Designing a minibinder against AseR

The target is the bacterial HTH-type transcriptional repressor AseR.

Target sequence: MRTTGNNFSLEGGLKALAEPTRLTILALLSKYDQLCVGQLVDALGLPQAGVSQHLRVLRYQGIVKVEREGQWAYYGIVPDRVNQITKKVQDIIKGDCQISKEIIRSLETSTIKHPRHSSENRK

Starting binder sequence: MSLIAEALETMEPEGREALRRIVAEVRGGSPSEETVRRAVEAIAREYDLEAQPDPQRAGFRFLVQLLALDENFGLTPAQERALREAYARARQ

Folding the sequences together gives this model.
């Protein structure tokens, strides 16, 4: 699997987290630190290909990592990546996200009238 | 959910091409031994199956599961038989 650093997209991370089975996998990994695919298959009662694909989606986004010990592959959470994703969402909601000047200019020069008032009520 | 689409999105280029090709050949009803072998090898490598006692069998089982579980593929019994026959010949 090709991973080239810490610059994963917010959208990719959010999409990877937006699946109930993947959230359950993360909860299990949080509780037990590291688990192999076989343990996850046993716990979830799902076909191995499905579990393995869920893990691959999470690994592709840097949310989990794999460590090999002998012939076993163990998966664990990458907590800094999960914290990065949640922090980015929080930054947007707190207004700390940079918005392009073109988008801001388009909004501020809008002539669309609000049913009650001008653009000052739209801020 | 399309498991095939997710696998294609997350696989390395060589594995992606191998998977794309076997998917097309199974849809056409005539999977070749070479295409099965390449797909099985790529799956075993990329999904950490090489530590299994029989990585080729593990990779093939994975391939069949991927096709059968995919919401949009619709693996038929005839397609599965053709795939299993091609795999059996590839093992010889």
């Amino acid at each position: 699997m090709r991973t080239t650093g810490n610059n994963f997209s917010l959208e990719g991370g959010l999409k990877a987290l937006a699946e109930p089975t993947r959230l359950t996998i993360l909860a299990l990994l949080s509780k037990y630190d590291q688990l192999c695919v076989g343990q996850l298959v046993d716990a979830l009662g799902l076909p191995q290909a499905g579990v393995s694909q869920h893990l691959r989606v999470l690994r592709y986004q840097g949310i989990v990592k794999v460590e090999r010990e002998g012939q076993w592959a163990y998966y664990g959470i990458v907590p800094d990546r999960v914290n990065q994703i949640t922090k980015k969402v929080q930054d947007i909601i707190k207004g700390d996200c940079q918005i392009s000047k073109e988008i801001i200019r388009s909004l501020e020069t809008s002539t669309i009238k609000h049913p009650r008032h001008s653009s000052e009520n739209r801020k | 959910m399309s498991l095939i689409a997710e696998a294609l999105e997350t696989m390395e280029p060589e594995g992606r091409e191998a998977l794309r090709r076997i998917v097309a050949e199974v849809r056409g009803g005539s999977p070749s031994e070479e295409t099965v072998r390449r797909a099985v090898e790529a799956i075993a490598r990329e999904y950490d199956l090489e530590a299994q006692p029989d990585p080729q069998r593990a990779g093939f089982r994975f391939l069949v599961q991927l096709l059968a579980l995919d919401e949009n593929f619709g693996l038929t019994p005839a397609q599965e038989r053709a795939l299993r026959e091609a795999y059996a010949r590839a093992r010889q």

All structures and binding outcomes described here are computed predictions, not measurements.

The first variant, Glu9Trp, is predicted to be helpful. In the binder's first helix, Glu9 only grazes the target's Tyr60. Tryptophan spreads across the target's Gly12, Lys15, Val57, Tyr60 and Gln61, and the binder's Thr10 gains contact with Val57. The broad indole ring probably suits a surface where glycine leaves room and neighboring side chains offer nonpolar carbon. Trp9 is carried forward.

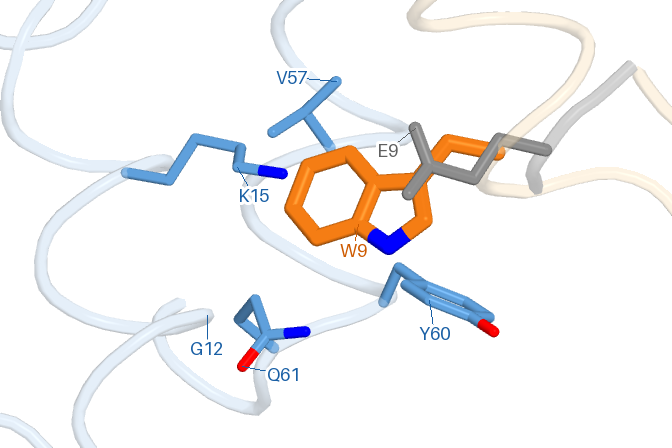
Glu9Trp, with the old side chain in gray, the new one in orange and the target's Gly12, Lys15, Val57, Tyr60 and Gln61 in blue. Throughout, dashed lines are the polar contacts of just the one model drawn; some don't hold up in repeat predictions, and the text doesn't count them.

Glu6Pro/Tyr47Ser/Leu49Asn/Leu69Trp is predicted to be very harmful relative to the best design so far, and yields no reliable complex. The binder's Glu6 had formed a salt bridge with the target's Arg22, while its Tyr47 and Leu69 lay against the target's Gln53 and Pro47, respectively. Leu49 had no stable contact. Proline removes a charge and may distort the first helix, but no single mutation can be blamed.

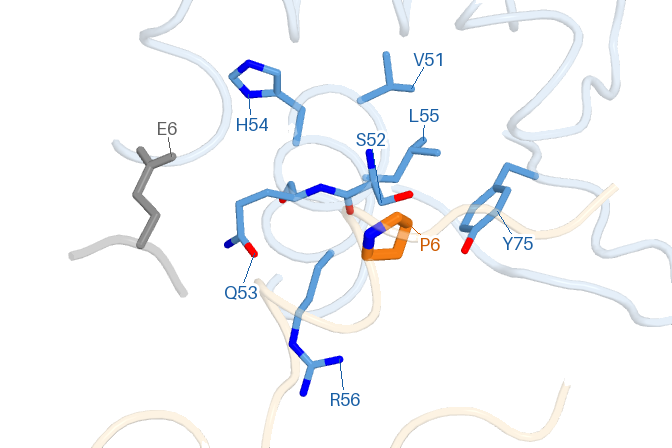
Glu6Pro, overlaid on the earlier design's pose, near target residues including Gln53, His54 and Arg56.

Glu46Asp/Asp48Ala is also predicted to be very harmful, leaving the binder's placement uncertain. Glu46, in the binder's third helix, had paired with the target's Arg56, and Asp48, in the following loop, with Arg59 and Arg68. Shortening one acid and removing the other plausibly weakens the match to this positively charged patch.

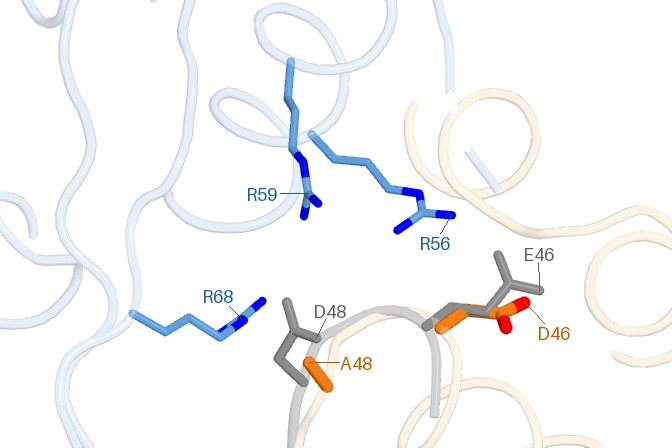
Glu46Asp and Asp48Ala, overlaid on the earlier design's pose, with the target's Arg56, Arg59 and Arg68.

Phe62Tyr is predicted to do great harm to the best design so far. The phenylalanine, in the binder's fourth helix, rests on the target's Ala49 and Ser52. The added hydroxyl may be hard to accommodate in this particular design, but without a dependable model of the complex the cause stays open.

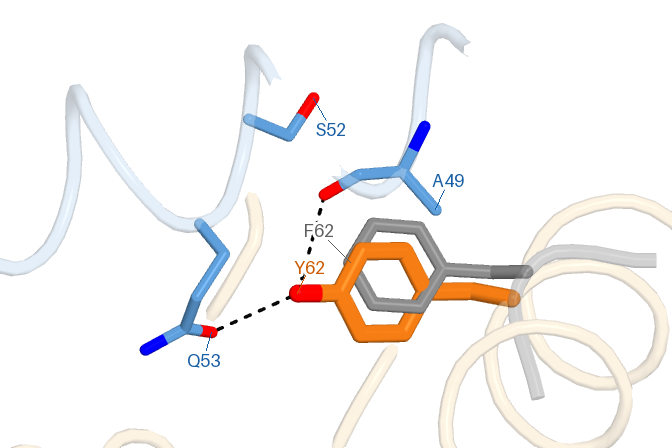
Phe62Tyr beside the target's Ala49, Ser52 and Gln53.

Trp9Tyr is predicted to be harmful. Tyrosine still lies against the target's Tyr60 but gives up Gly12, Lys15, Val57 and Gln61. Aromatic character alone seems insufficient, as the smaller ring does not span the patch. Trp9 stays.

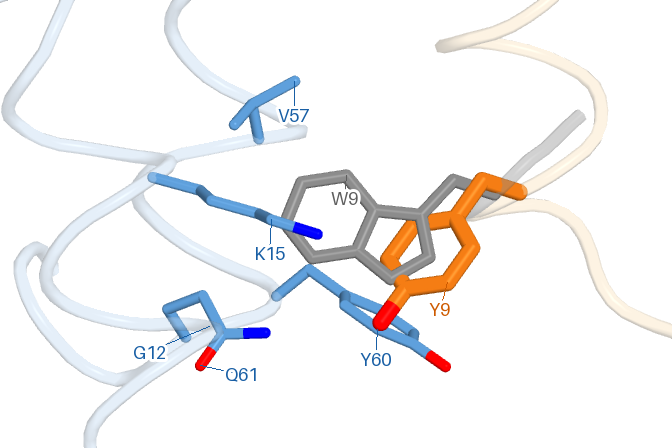
Trp9Tyr with the target's Gly12, Lys15, Val57, Tyr60 and Gln61.

For Leu3Ser/Trp9Val, the prediction is severe harm, with no well-defined complex. Both mutations shrink side chains on the binder's first helix, where Leu3 had touched the target's Gln53 and Trp9 had covered the patch around Tyr60. Lost nonpolar surface is a likely cause, though the two effects cannot be separated.

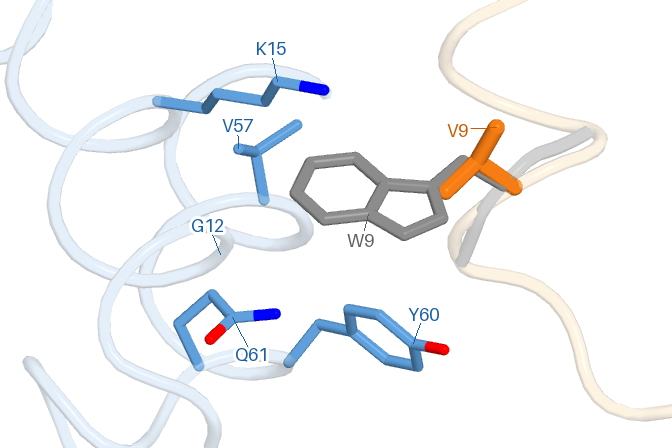
Trp9Val with the target's Gly12, Lys15, Val57, Tyr60 and Gln61.

Met1Asp/Glu6Tyr/Trp9His/Met11Gln is predicted to be very harmful, and the binder finds no convincing position. Its Met1 and Met11 had made little or no contact in the best design so far. The likelier liabilities are the loss of the acid facing the target's Arg22 and the exchange of indole for a smaller, more polar ring.

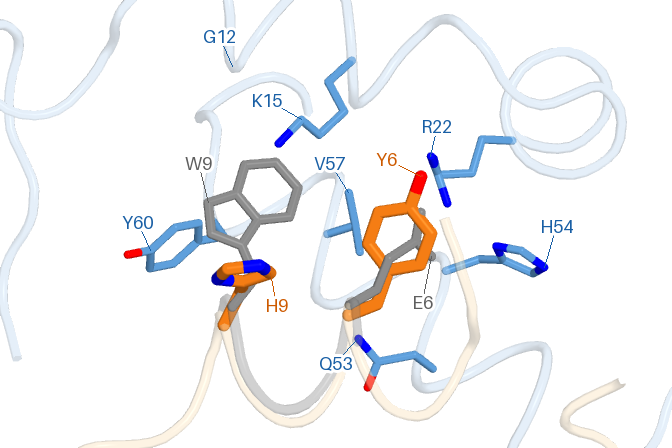
Glu6Tyr and Trp9His, overlaid on the earlier design's pose, near target residues including Lys15, Arg22, Val57 and Tyr60.

Leu3Phe/Thr10Ile/Met11Trp/Leu69Val is predicted to be strongly harmful as well, with no trustworthy complex to inspect. The binder's Thr10 had hydrogen-bonded to the target's Arg56 while nestling against Val57 and Tyr60. Isoleucine lacks its hydroxyl, which may matter, but the accompanying changes near the target's Gln53, Arg56 and Pro47 obscure the cause.

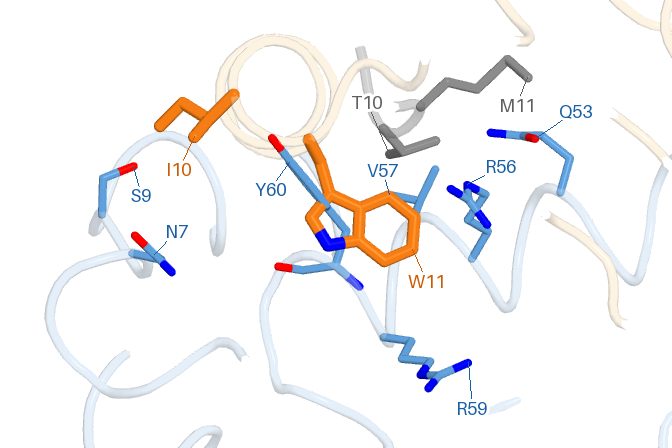
Thr10Ile and Met11Trp, overlaid on the earlier design's pose, near target residues including Gln53, Arg56, Val57 and Tyr60.

Met1Ser is predicted to be helpful. Neither the old nor the new residue at the binder's flexible tip holds a lasting contact with the target. Elsewhere, the binder's Gln65 picks up contact with the target's Pro47, but the contacts offer no direct explanation for the gain. Ser1 joins Trp9 in the best design so far.

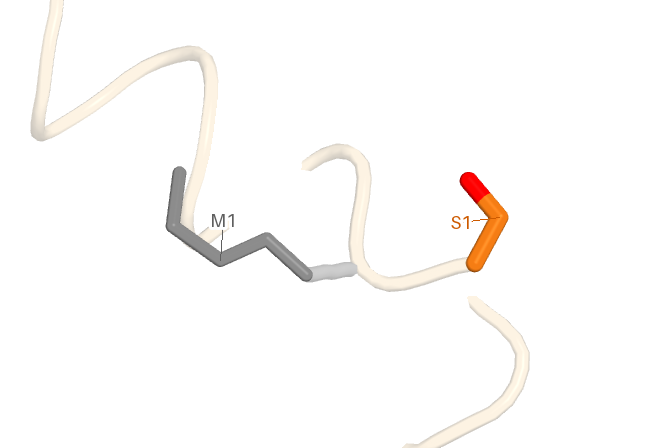
Met1Ser, with the old binder overlaid on the new pose and no target residue near enough to be drawn.

Leu3Phe/Asp48Glu is predicted to be helpful too. Where the binder's Leu3 touched only the target's Gln53, phenylalanine also covers Gly50 and His54, probably using the room beside the glycine. The binder's Asp48 pairs with the target's Arg68 in the preceding model, whereas the longer glutamate reaches both Arg59 and Arg68 and hydrogen-bonds to the backbone of the target's Met1. Either mutation could account for the benefit, and both are kept.

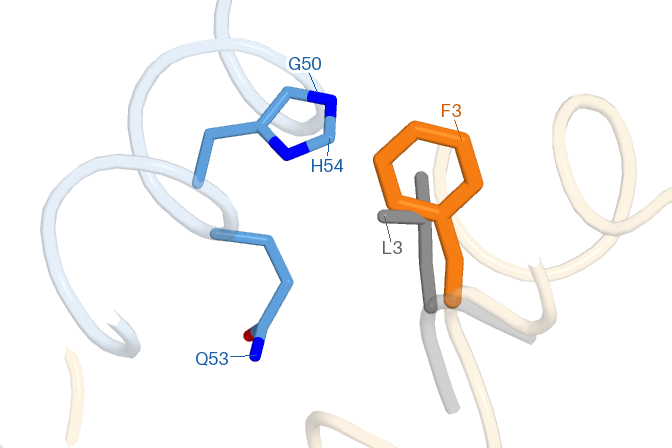
Leu3Phe with the target's Gly50, Gln53 and His54.

Phe62Leu/Leu66His is predicted to be very harmful, giving no credible binding arrangement. In the binder's fourth helix, Phe62 had covered the target's Ala49 and Ser52, and Leu66 had leaned on Gln53. Removing a ring at one site and adding polarity at the other may spoil the fit against this target helix.

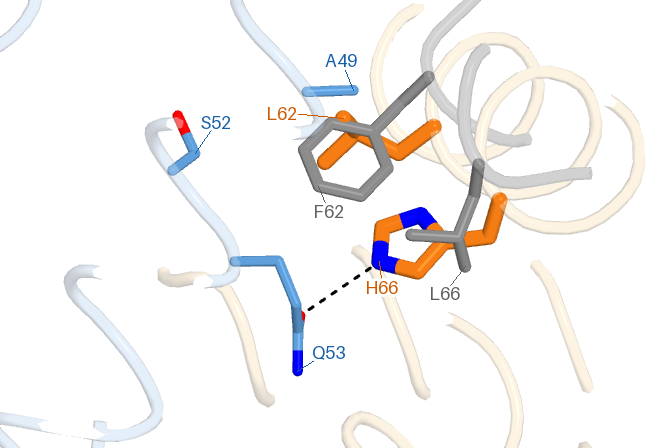
Phe62Leu and Leu66His with the target's Ala49, Ser52 and Gln53.

Tyr47Phe is predicted to cause substantial harm. The ring, in the binder's third helix, still lies against the target's Gln53 and Arg56, but the hydrogen bond to Gln53 disappears with the hydroxyl. That bond appears to matter in this setting, and the mutation is set aside.

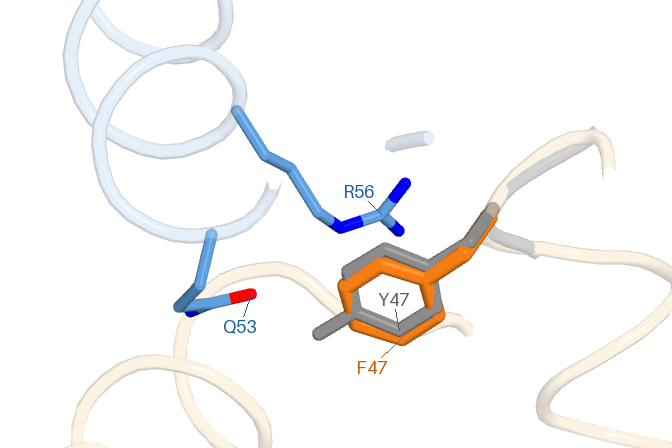
Tyr47Phe with the target's Gln53 and Arg56.

Trp9Ser is predicted to be harmful. Serine only brushes the target's Tyr60, and the binder's Thr10 loses its contact with Val57. This largely undoes what tryptophan brought, again suggesting that the site needs a broad side chain.

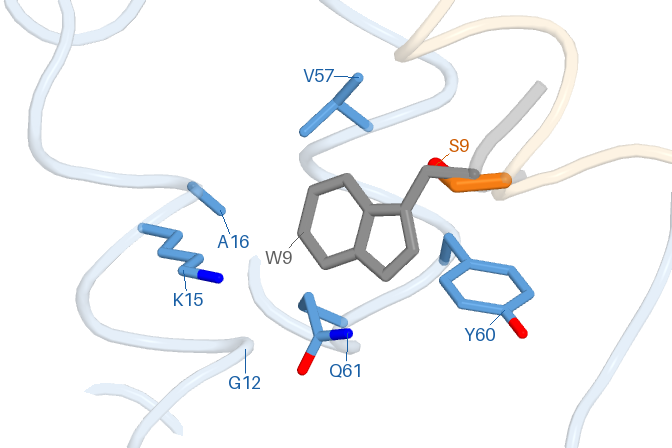
Trp9Ser with the target's Gly12, Lys15, Ala16, Val57, Tyr60 and Gln61.

Arg16Glu is predicted to be harmless, with no clear benefit. Neither residue at this position in the binder's second helix engages the target consistently, although the binder's Glu12 gains a hydrogen bond to the backbone of the target's Arg2. The best design so far keeps Arg16.

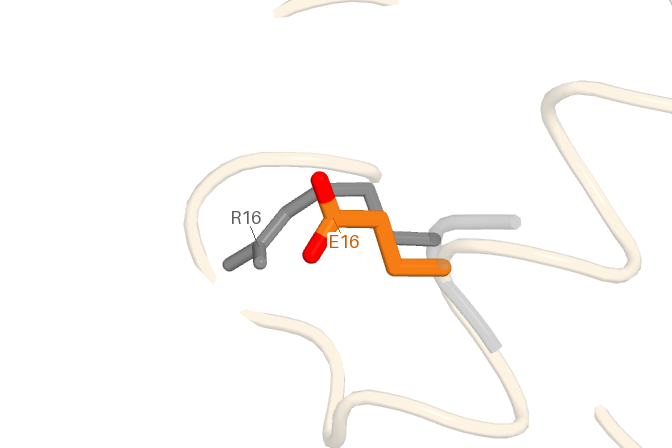
Arg16Glu, with no target residue near enough to be drawn.

With Trp9Tyr/Leu69Phe, the predicted effect is very harmful. Tyrosine again retains only the target's Tyr60, while Phe69 touches the target's Pro47 just as leucine did. The binder's Glu6 gains packing against the target's Gln53, but its Thr10 loses Val57 and its Leu66 loses Gln53. The setback exceeds that of Trp9Tyr alone in an earlier design, so the extra bulk at position 69 may add to it.

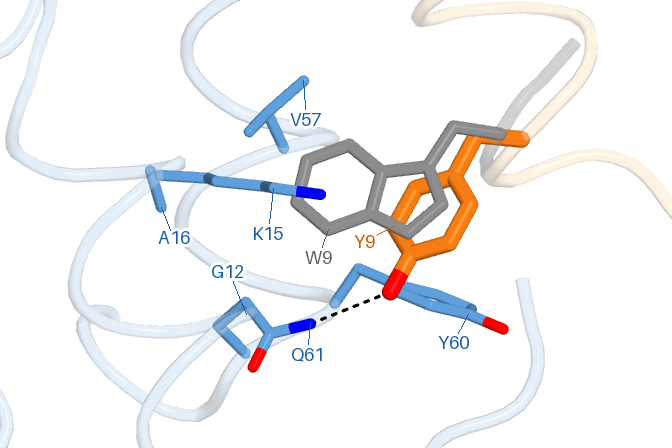
Trp9Tyr with the target's Gly12, Lys15, Ala16, Val57, Tyr60 and Gln61.

Arg16Glu/Tyr47Phe/Phe62Tyr/Ala90Leu is predicted to be helpful. The binder's Glu16 now forms a salt bridge with the target's Arg2. Phe47 gives up the hydrogen bond to the target's Gln53 but adds Ser52 to its packing against Gln53 and Arg56. Tyr62 keeps the target's Ala49 and trades Ser52 for Gln48, with which it forms a hydrogen bond. Position 90, in the binder's fifth helix, remains out of steady contact. The binder's Thr10 gains a hydrogen bond to the target's Gln53 and a backbone bond to Arg2, and its Glu12 settles against the target's Met1.

Tried singly, Tyr47Phe and Phe62Tyr were each predicted to be very harmful and Arg16Glu neutral, so their effects seem to depend on context. Perhaps Thr10 takes over the bond to the target's Gln53 while the rings rearrange around Ser52. No mutation can be credited alone, and all four are carried forward.

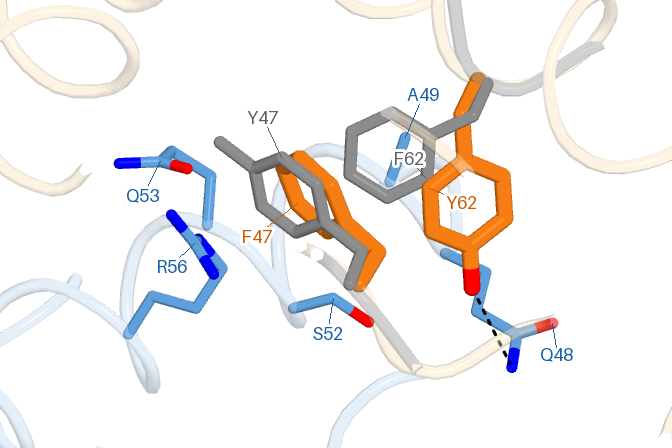
Tyr47Phe and Phe62Tyr with the target's Gln48, Ala49, Ser52, Gln53 and Arg56.

Glu48Ala is predicted to be very harmful. Alanine cannot make the salt bridges to the target's Arg59 and Arg68, and the binder's Thr10, Met11 and Glu16 also lose their bonds to the target's Arg2. This isolated change suggests that the acid both anchors its own loop and helps hold the target's N-terminus in place. Glu48 is retained.

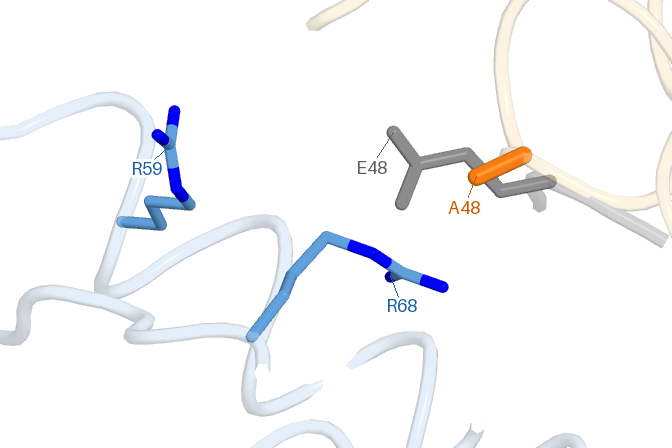
Glu48Ala with the target's Arg59 and Arg68.

Phe3Thr/Met11Gln/Phe47Asp/Leu69Phe is predicted to be severely harmful, and no reliable complex emerges. It removes the binder's rings at positions 3 and 47, which both lay against the target's Gln53. It also alters Met11, whose backbone bonded to the target's Arg2, and enlarges the residue facing the target's Pro47. Lost aromatic packing is a plausible but unproven cause.

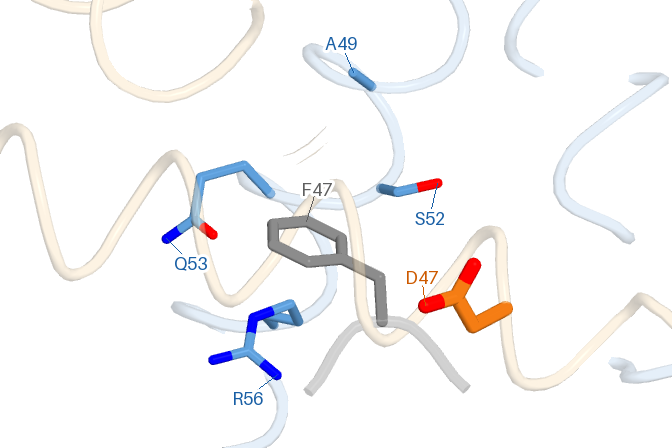
Phe47Asp, overlaid on the earlier design's pose, with the target's Ala49, Ser52, Gln53 and Arg56.

The best design overall is Met1Ser/Leu3Phe/Glu9Trp/Arg16Glu/Tyr47Phe/Asp48Glu/Phe62Tyr/Ala90Leu. It is predicted to be far better than the starting binder, and its interface is modelled with confidence.

Final binder sequence: SSFIAEALWTMEPEGEEALRRIVAEVRGGSPSEETVRRAVEAIAREFELEAQPDPQRAGFRYLVQLLALDENFGLTPAQERALREAYARLRQ

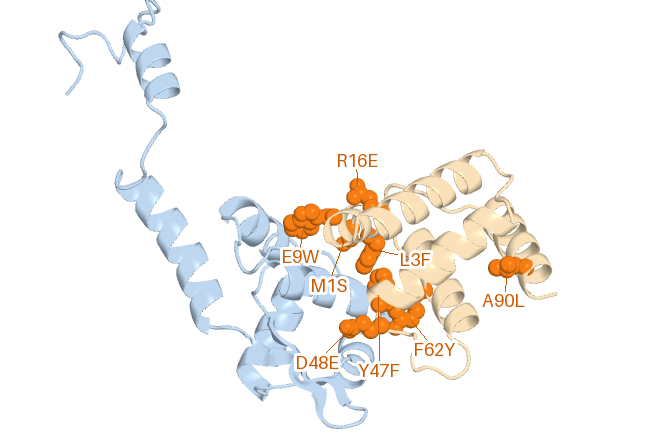
The final complex, with the target in pale blue, the binder in pale orange and the side chains that differ from the start as orange spheres.

Against AseR, the predictions favor a binder that covers the target helix from Gln48 to Gln61 with rings and meets the nearby arginines with acids. The best-supported choices are tryptophan at binder position 9, spanning the patch from the target's Gly12 to Tyr60, and glutamate at 48, facing Arg59 and Arg68. With less direct evidence, they favor glutamates at binder positions 6, 16 and 46 for the target's Arg22, Arg2 and Arg56, phenylalanine at 3 over the target's Gly50 and His54, and threonine at 10 for hydrogen bonds to Gln53 and Arg56. Leucines at binder positions 66 and 69 complete the nonpolar contact near the target's Ala49 and Pro47.

Binder positions 47 and 62 appear to need aromatic rings chosen together, since Phe47 and Tyr62 are favored only in combination, alongside Glu16 and Leu90. The predictions argue against shrinking Trp9, removing the charge at 48, swapping either of those two rings on its own, or replacing several established contact residues with very different side chains at once.